Mutations of a minibinder against a lipocalin/cytosolic fatty-acid binding domain-containing protein from Hyloidea

Target sequence: MSDISAAQPSLLYKGGCSPHFCHCLQPTSSPLLRTAPLLTATMCEEMCGMWKLTENNADDFNKYMEICGVSFLTRQAARHLRPDMDISVNNGEWCIKTMSTFKNTELKFKLGEEFEECTADGRKVQALLTFENGVLIHKQKWDGKESKITRELKDGRLVTTCSIDDASCVRVYDKK

Starting binder sequence: EQEEEEEEELDREVLFAVRVTMKILEKGEISIDDAIDTLEGILPYAKDPILARFVRRLIRILRRRRQQQ

The predicted pose of the binder on its target:
Amino acid sequence: MSDISAAQPSLLYKGGCSPHFCHCLQPTSSPLLRTAPLLTATMCEEMCGMWKLTENNADDFNKYMEICGVSFLTRQAARHLRPDMDISVNNGEWCIKTMSTFKNTELKFKLGEEFEECTADGRKVQALLTFENGVLIHKQKWDGKESKITRELKDGRLVTTCSIDDASCVRVYDKK
Amino acid sequence: EQEEEEEEELDREVLFAVRVTMKILEKGEISIDDAIDTLEGILPYAKDPILARFVRRLIRILRRRRQQQ
Repeated sequence: MSDISAAQPSLLYKGGCSPHFCHCLQPTSSPLLRTAPLLTATMCEEMCGMWKLTENNADDFNKYMEICGVSFLTRQAARHLRPDMDISVNNGEWCIKTMSTFKNTELKFKLGEEFEECTADGRKVQALLTFENGVLIHKQKWDGKESKITRELKDGRLVTTCSIDDASCVRVYDKK
Repeated sequence: EQEEEEEEELDREVLFAVRVTMKILEKGEISIDDAIDTLEGILPYAKDPILARFVRRLIRILRRRRQQQ
């Protein structure tokens, strides 16, 4: 549940997200820039699919959640979770579903468009996701705090880094 | 009234945390020692005496299973 720790659960009940096609292409008129959208689309396609959390440091994750203001009881419930994550993109709309013993969540968004996100632990945050140089960057702002969650592929693994202030945790997913 | 609602919400969080802990223990995602430590940390937040008694019973059960291993 990387997203439960860093992302959002109150987007429950968002049906209709299809994982079959990734449409992250951004058209460009320049010959040099034409290859950049193709490479970006390939990276988005490789990020899509079903993932399982396989590496996590519970203490690092707990500290990240604590600084985010997540209650002690919620942190006790969440710190050892090993969620599945399903990423899909359809017509420029991303859908990130997380499935865990704690809660199932669904986050739908378009890159570059701010929206209100309700986290698994009940925070209401202003969320913005962008995709830059192969990295999906998820920024959350609330109550004067800012958290950043990055997702990127390294050696076929989905590496997620959650950070706030000086605390960070790395959570690694493997393709199912 | 307001204090009662806050205690009821806290007890719901305790129960939820207990359920998650027992389930991930069943899945082998945490050790029995970690599950006991987690439940012991959760116990003081149980305001309903019946819930607190239930959590204490779970801890005793897990301690016995640990001894048999």

All structures were computed, and every outcome was inferred from them rather than measured.

1. L10M/K27Q/Y45F was inferior to the starting design by the score. Binder M10 made fuller contact with target L73, and F45 stayed against target F72 and L73, but Q27 lost the lysine's hydrogen bond to target T101. Contacts of binder E29 with target R82 and binder I42 with target Q76 also disappeared, and these losses may have outweighed the gain.

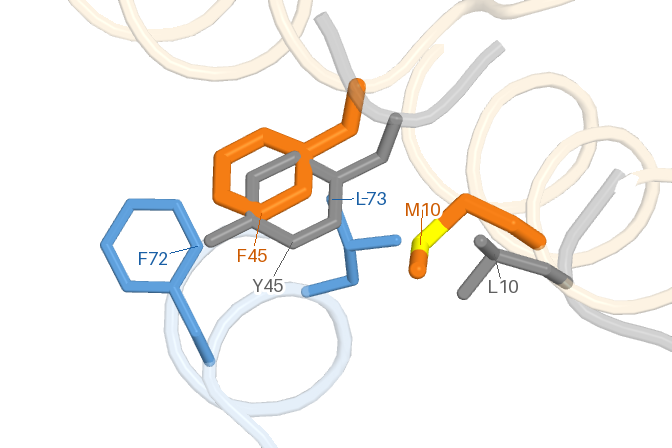
Y45F and L10M beside target F72 and L73, with old side chains in gray, new ones in orange and target residues in blue. The close-ups each come from a single predicted structure, whose polar contacts are dashed; the text counts only contacts that most of the models share.

2. By the score, K27R/E29R/I42V was far inferior to the starting design. The original side chains had met target T101, R82 and L73/Q76, respectively, whereas the mutant could not be placed reliably. An arginine at binder loop position 29 may have been repelled by target K52 and R82, although its effect was not isolated.

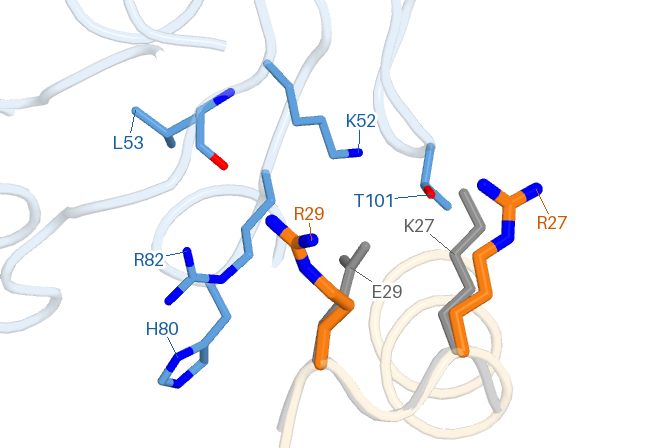
E29R and K27R laid onto the earlier design's pose, with target K52, L53, H80, R82 and T101.

3. The score ranked V20L/Y45W as inferior to the starting design. Both larger side chains kept their partners: target A77, T101 and F102 for binder L20, and target F72 and L73 for binder W45. The added bulk thus reached nothing new, while binder E29 lost its contact with target R82.

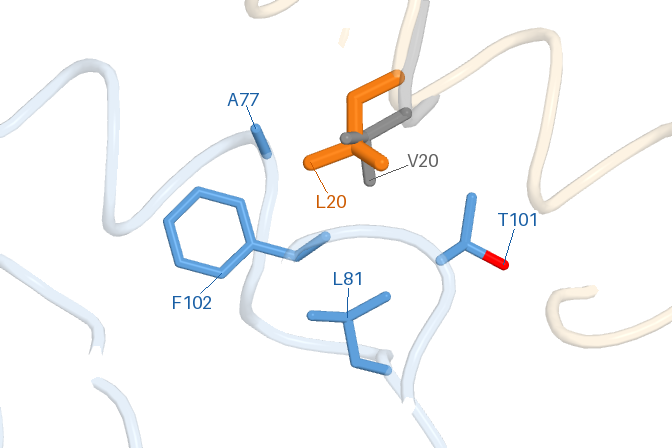
V20L with target A77, L81, T101 and F102.

4. A17V/G41E was far superior by the score and became the best design so far. In the binder's first helix, A17 had only grazed target L73 and A77, whereas valine fitted against both and against Q76. In the second helix, G41 had brushed target F72, and glutamate made similarly faint contact with target F72, Q76 and R79. Better nonpolar filling at position 17 was the likelier explanation, but the mutations were not tested separately. Both were carried forward.

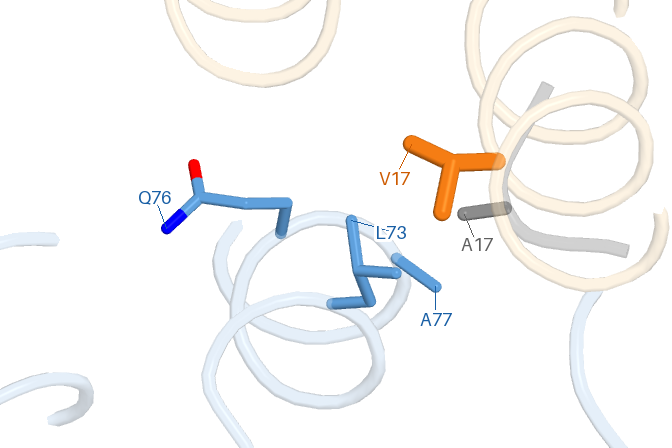
A17V with target L73, Q76 and A77.

5. Against this new design, E29Q/D34Y/E41I proved far inferior by the score. Binder E29 had by now formed a salt bridge with target K52; glutamine lost it and only skimmed target R82. Binder Y34 added hydrogen bonds to target R79 and H80, and I41 settled against target F72. Despite these and other gains, binder V14 lost contact with target L73, V17 with target Q76, and K27 its hydrogen bond to target T101, suggesting an unfavorable shift of the first helix.

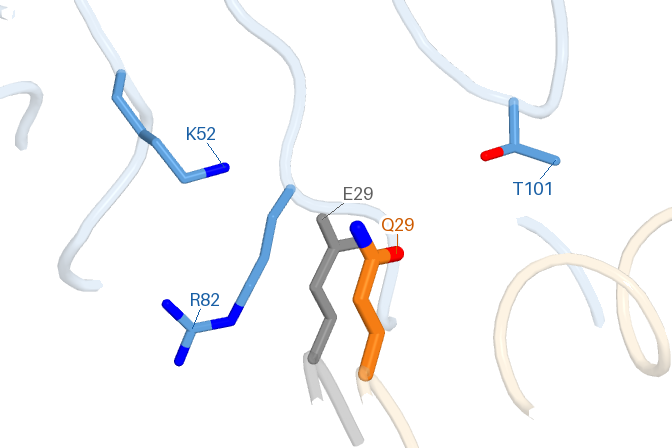
E29Q with target K52, R82 and T101.

6. E29K/I42M was far inferior to the best design so far by the score. Binder E29 had engaged target K52 and R82, and I42 had rested against target L73 and Q76, but the mutant's position on the target was uncertain. Charge reversal beside basic residues, a poor fit of the longer methionine, or both could have been responsible.

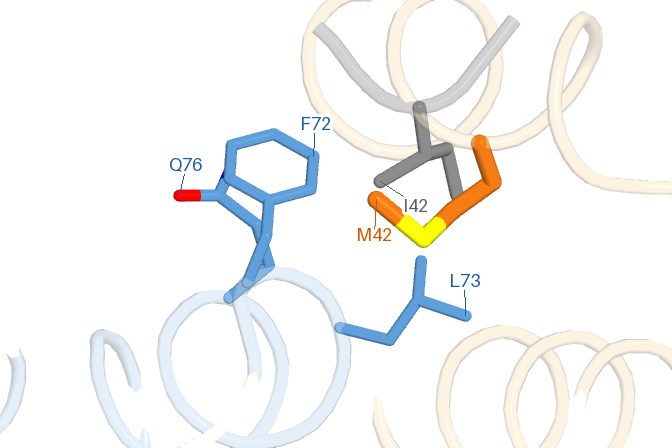
I42M with target F72, L73 and Q76.

7. For I42D/Y45F, the score was far inferior. Binder I42 and Y45 had together covered target F72, L73 and Q76, and no dependable complex was predicted after their replacement. Because F45 had preserved its contacts in mutant 1, the more probable cause was a charged aspartate facing the nonpolar target L73.

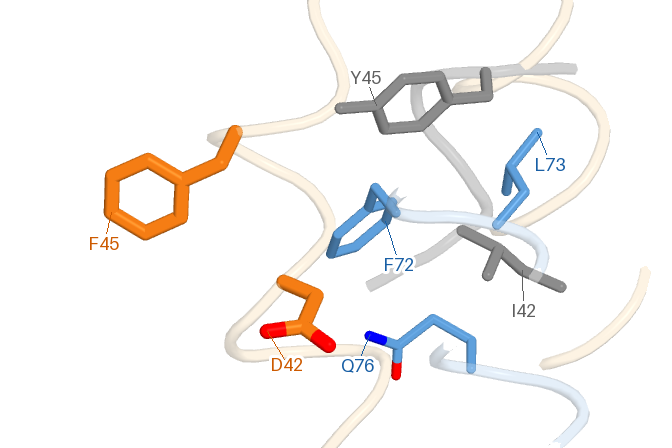
I42D and Y45F laid onto the earlier design's pose, with target F72, L73 and Q76.

8. L10F/E13P came out inferior by the score. Binder position 10 still touched target L73 only lightly, and P13 lay against that residue as glutamate had, so the contacts did not explain the result. Proline, which lacks a backbone amide hydrogen, may have disturbed the first helix.

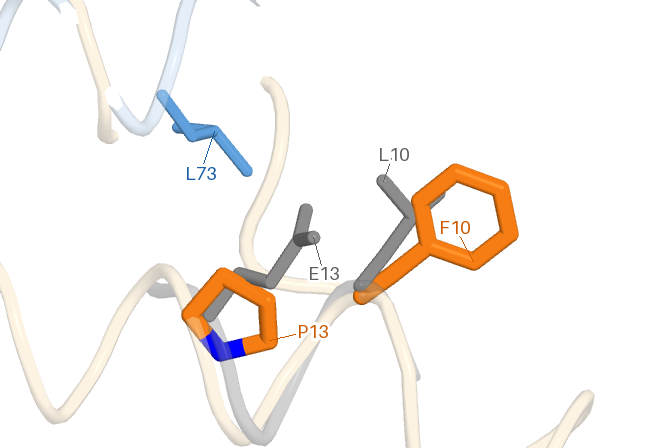
E13P and L10F with target L73.

9. By the score, F16M/T21V/E41N was superior, and it became the best design so far. Binder M16 kept the phenylalanine's contact with target F102 and also reached A77. Where E41 had made only glancing contacts, the shorter, neutral N41 lay against target Q76 and hydrogen-bonded to it. Binder T38 also met target Q76, while K27 lost its hydrogen bond to target T101. Position 21 had no consistent target partner before or after. The new contacts plausibly helped, but no single mutation could be credited; all three were carried forward with V17.

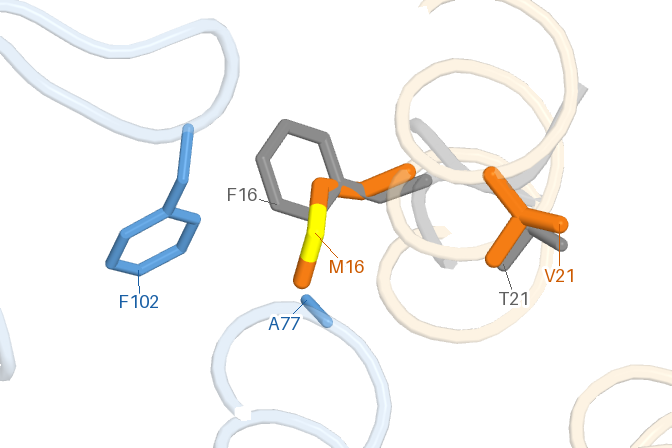
F16M and T21V with target A77 and F102.

10. L10M/I42N/Y45L was far inferior to mutant 9 by the score. Binder L10 had been marginal, whereas I42 and Y45 had covered the patch around target F72 and L73. The mutant had no reliable placement. Since M10 had been accommodated in mutant 1, the polar residue at 42 and the missing ring at 45 were the stronger suspects.

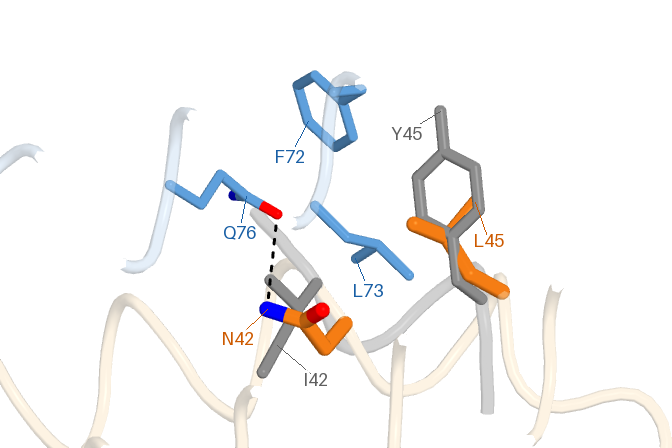
Y45L and I42N with target F72, L73 and Q76.

11. E9R/L58N left the score essentially unchanged and was not retained. Neither binder position, in the first and third helices respectively, contacted the target consistently before or after mutation. Elsewhere, binder K27 regained its hydrogen bond to target T101, while N41 fitted less closely against target Q76.

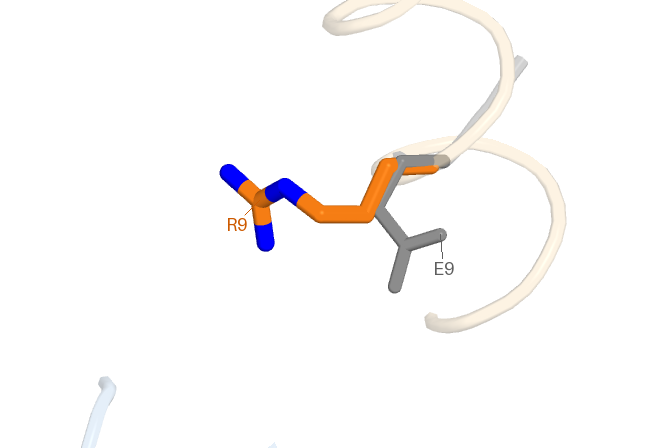
E9R, with no target residue near enough to be drawn.

12. E29D/I42V was comparable by the score to the best design so far, which stayed in place. Binder D29 preserved the salt bridge to target K52 and the contact with R82, adding a backbone hydrogen bond to the latter. V42 met target L73 and Q76 as isoleucine had. Conserving charge and nonpolar branching apparently sufficed, which suggested that the arginines, rather than V42, had harmed mutant 2.

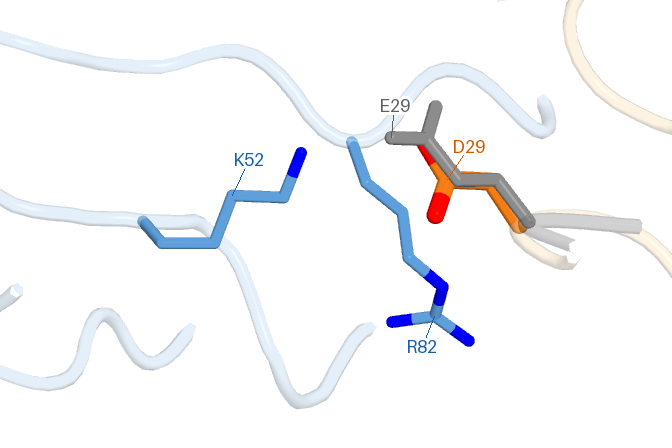
E29D with target K52 and R82.

13. The score for I24V/I30K was inferior. Both binder isoleucines had leaned against target H80. K30 still did, but the shorter V24 left it and only brushed target T101. Binder D34 also lost target H80, and N41 loosened against target Q76, although V20 gained target A77. Poorer coverage of the histidine, or a positive charge beside it, may have contributed.

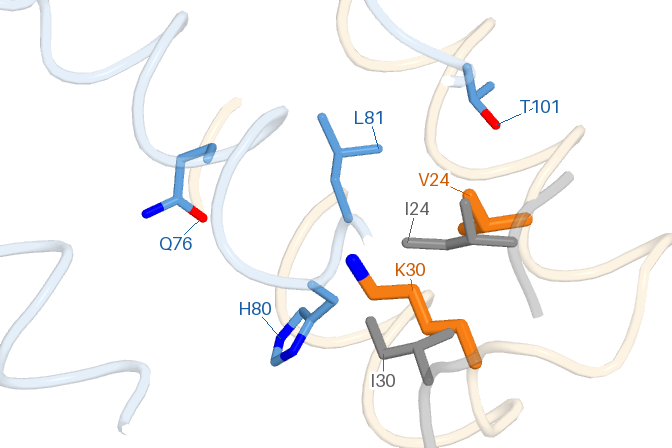
I24V and I30K with target Q76, H80, L81 and T101.

14. E29A/I30N was inferior to the best design so far by the score. Alanine gave up the binder's contacts with target K52 and R82, and N30 exchanged nonpolar contact with target H80 for a hydrogen bond. Binder D34 left target H80 for a salt bridge with R79, among other rearrangements. The new polar interactions apparently did not compensate for the loop's lost packing.

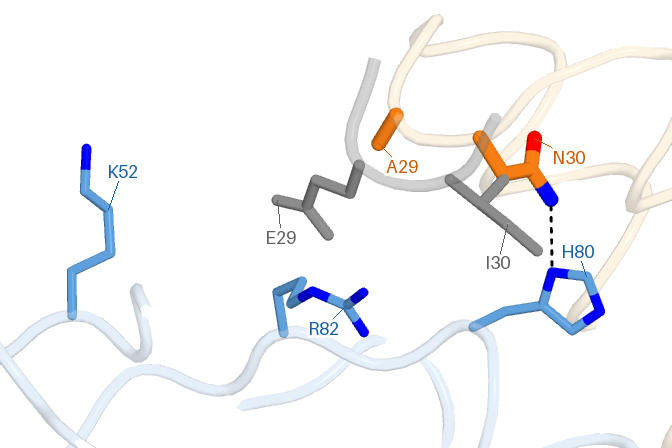
E29A and I30N with target K52, H80 and R82.

15. I24V/E29M was about level by the score and was not adopted. Binder V24 contacted target T101 instead of H80, and M29 stayed against target R82 without the salt bridge to K52. Among other shifts, binder E13 gained hydrogen bonds to target S71 and T74, possibly offsetting the losses. The salt bridge therefore seemed dispensable here, and the tolerance of V24 pointed to K30 as the likelier liability in mutant 13.

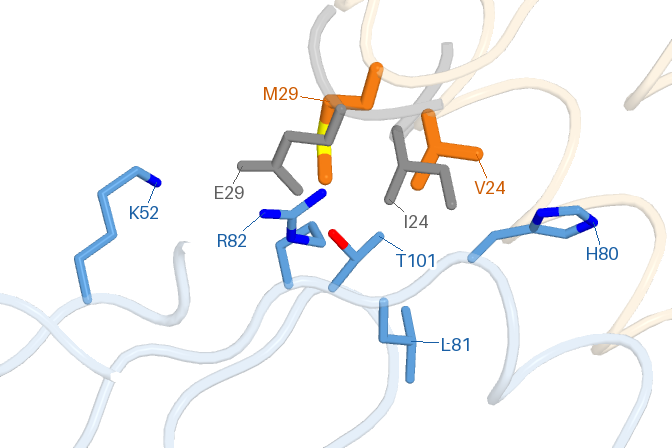
E29M and I24V with target K52, H80, L81, R82 and T101.

Mutant 9 was the best design overall. It differed from the start by F16M/A17V/T21V/G41N, was far superior to it by the score, and had a confidently predicted interface.

Final binder sequence: EQEEEEEEELDREVLMVVRVVMKILEKGEISIDDAIDTLENILPYAKDPILARFVRRLIRILRRRRQQQ

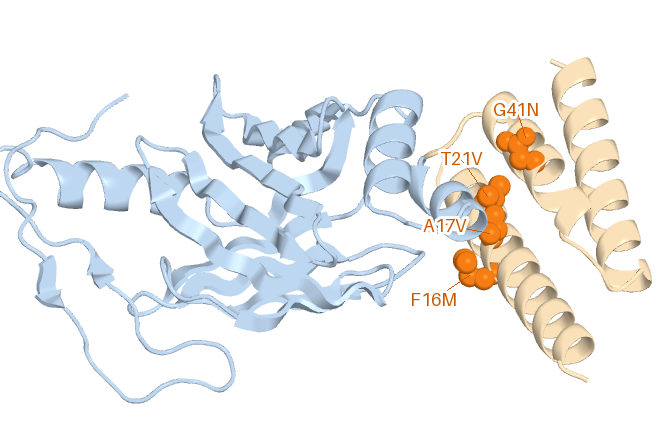
The whole final complex, with the target in pale blue, the binder in pale orange and side chains that differ from the start as orange spheres.

The predictions favored nonpolar coverage of target F72, L73, Q76 and A77, supplied by binder V14 and V17, a branched isoleucine or valine at 42, and tyrosine at 45. Binder M16, V20 and K23 extended this surface to target T101 and F102, while T38 and the hydrogen-bonding amide of N41 met target Q76. Around target H80, the favored arrangement was binder I24, D34 and a nonpolar I30. Binder position 29 accepted glutamate, aspartate or methionine, each of which stayed against target R82.

The predictions disfavored designs with a basic residue, glutamine or alanine at binder position 29, lysine or asparagine at 30, a polar residue or methionine at 42, proline at 13, or any tested replacement of Y45. Each of these came with other mutations, so their individual costs remained inferences.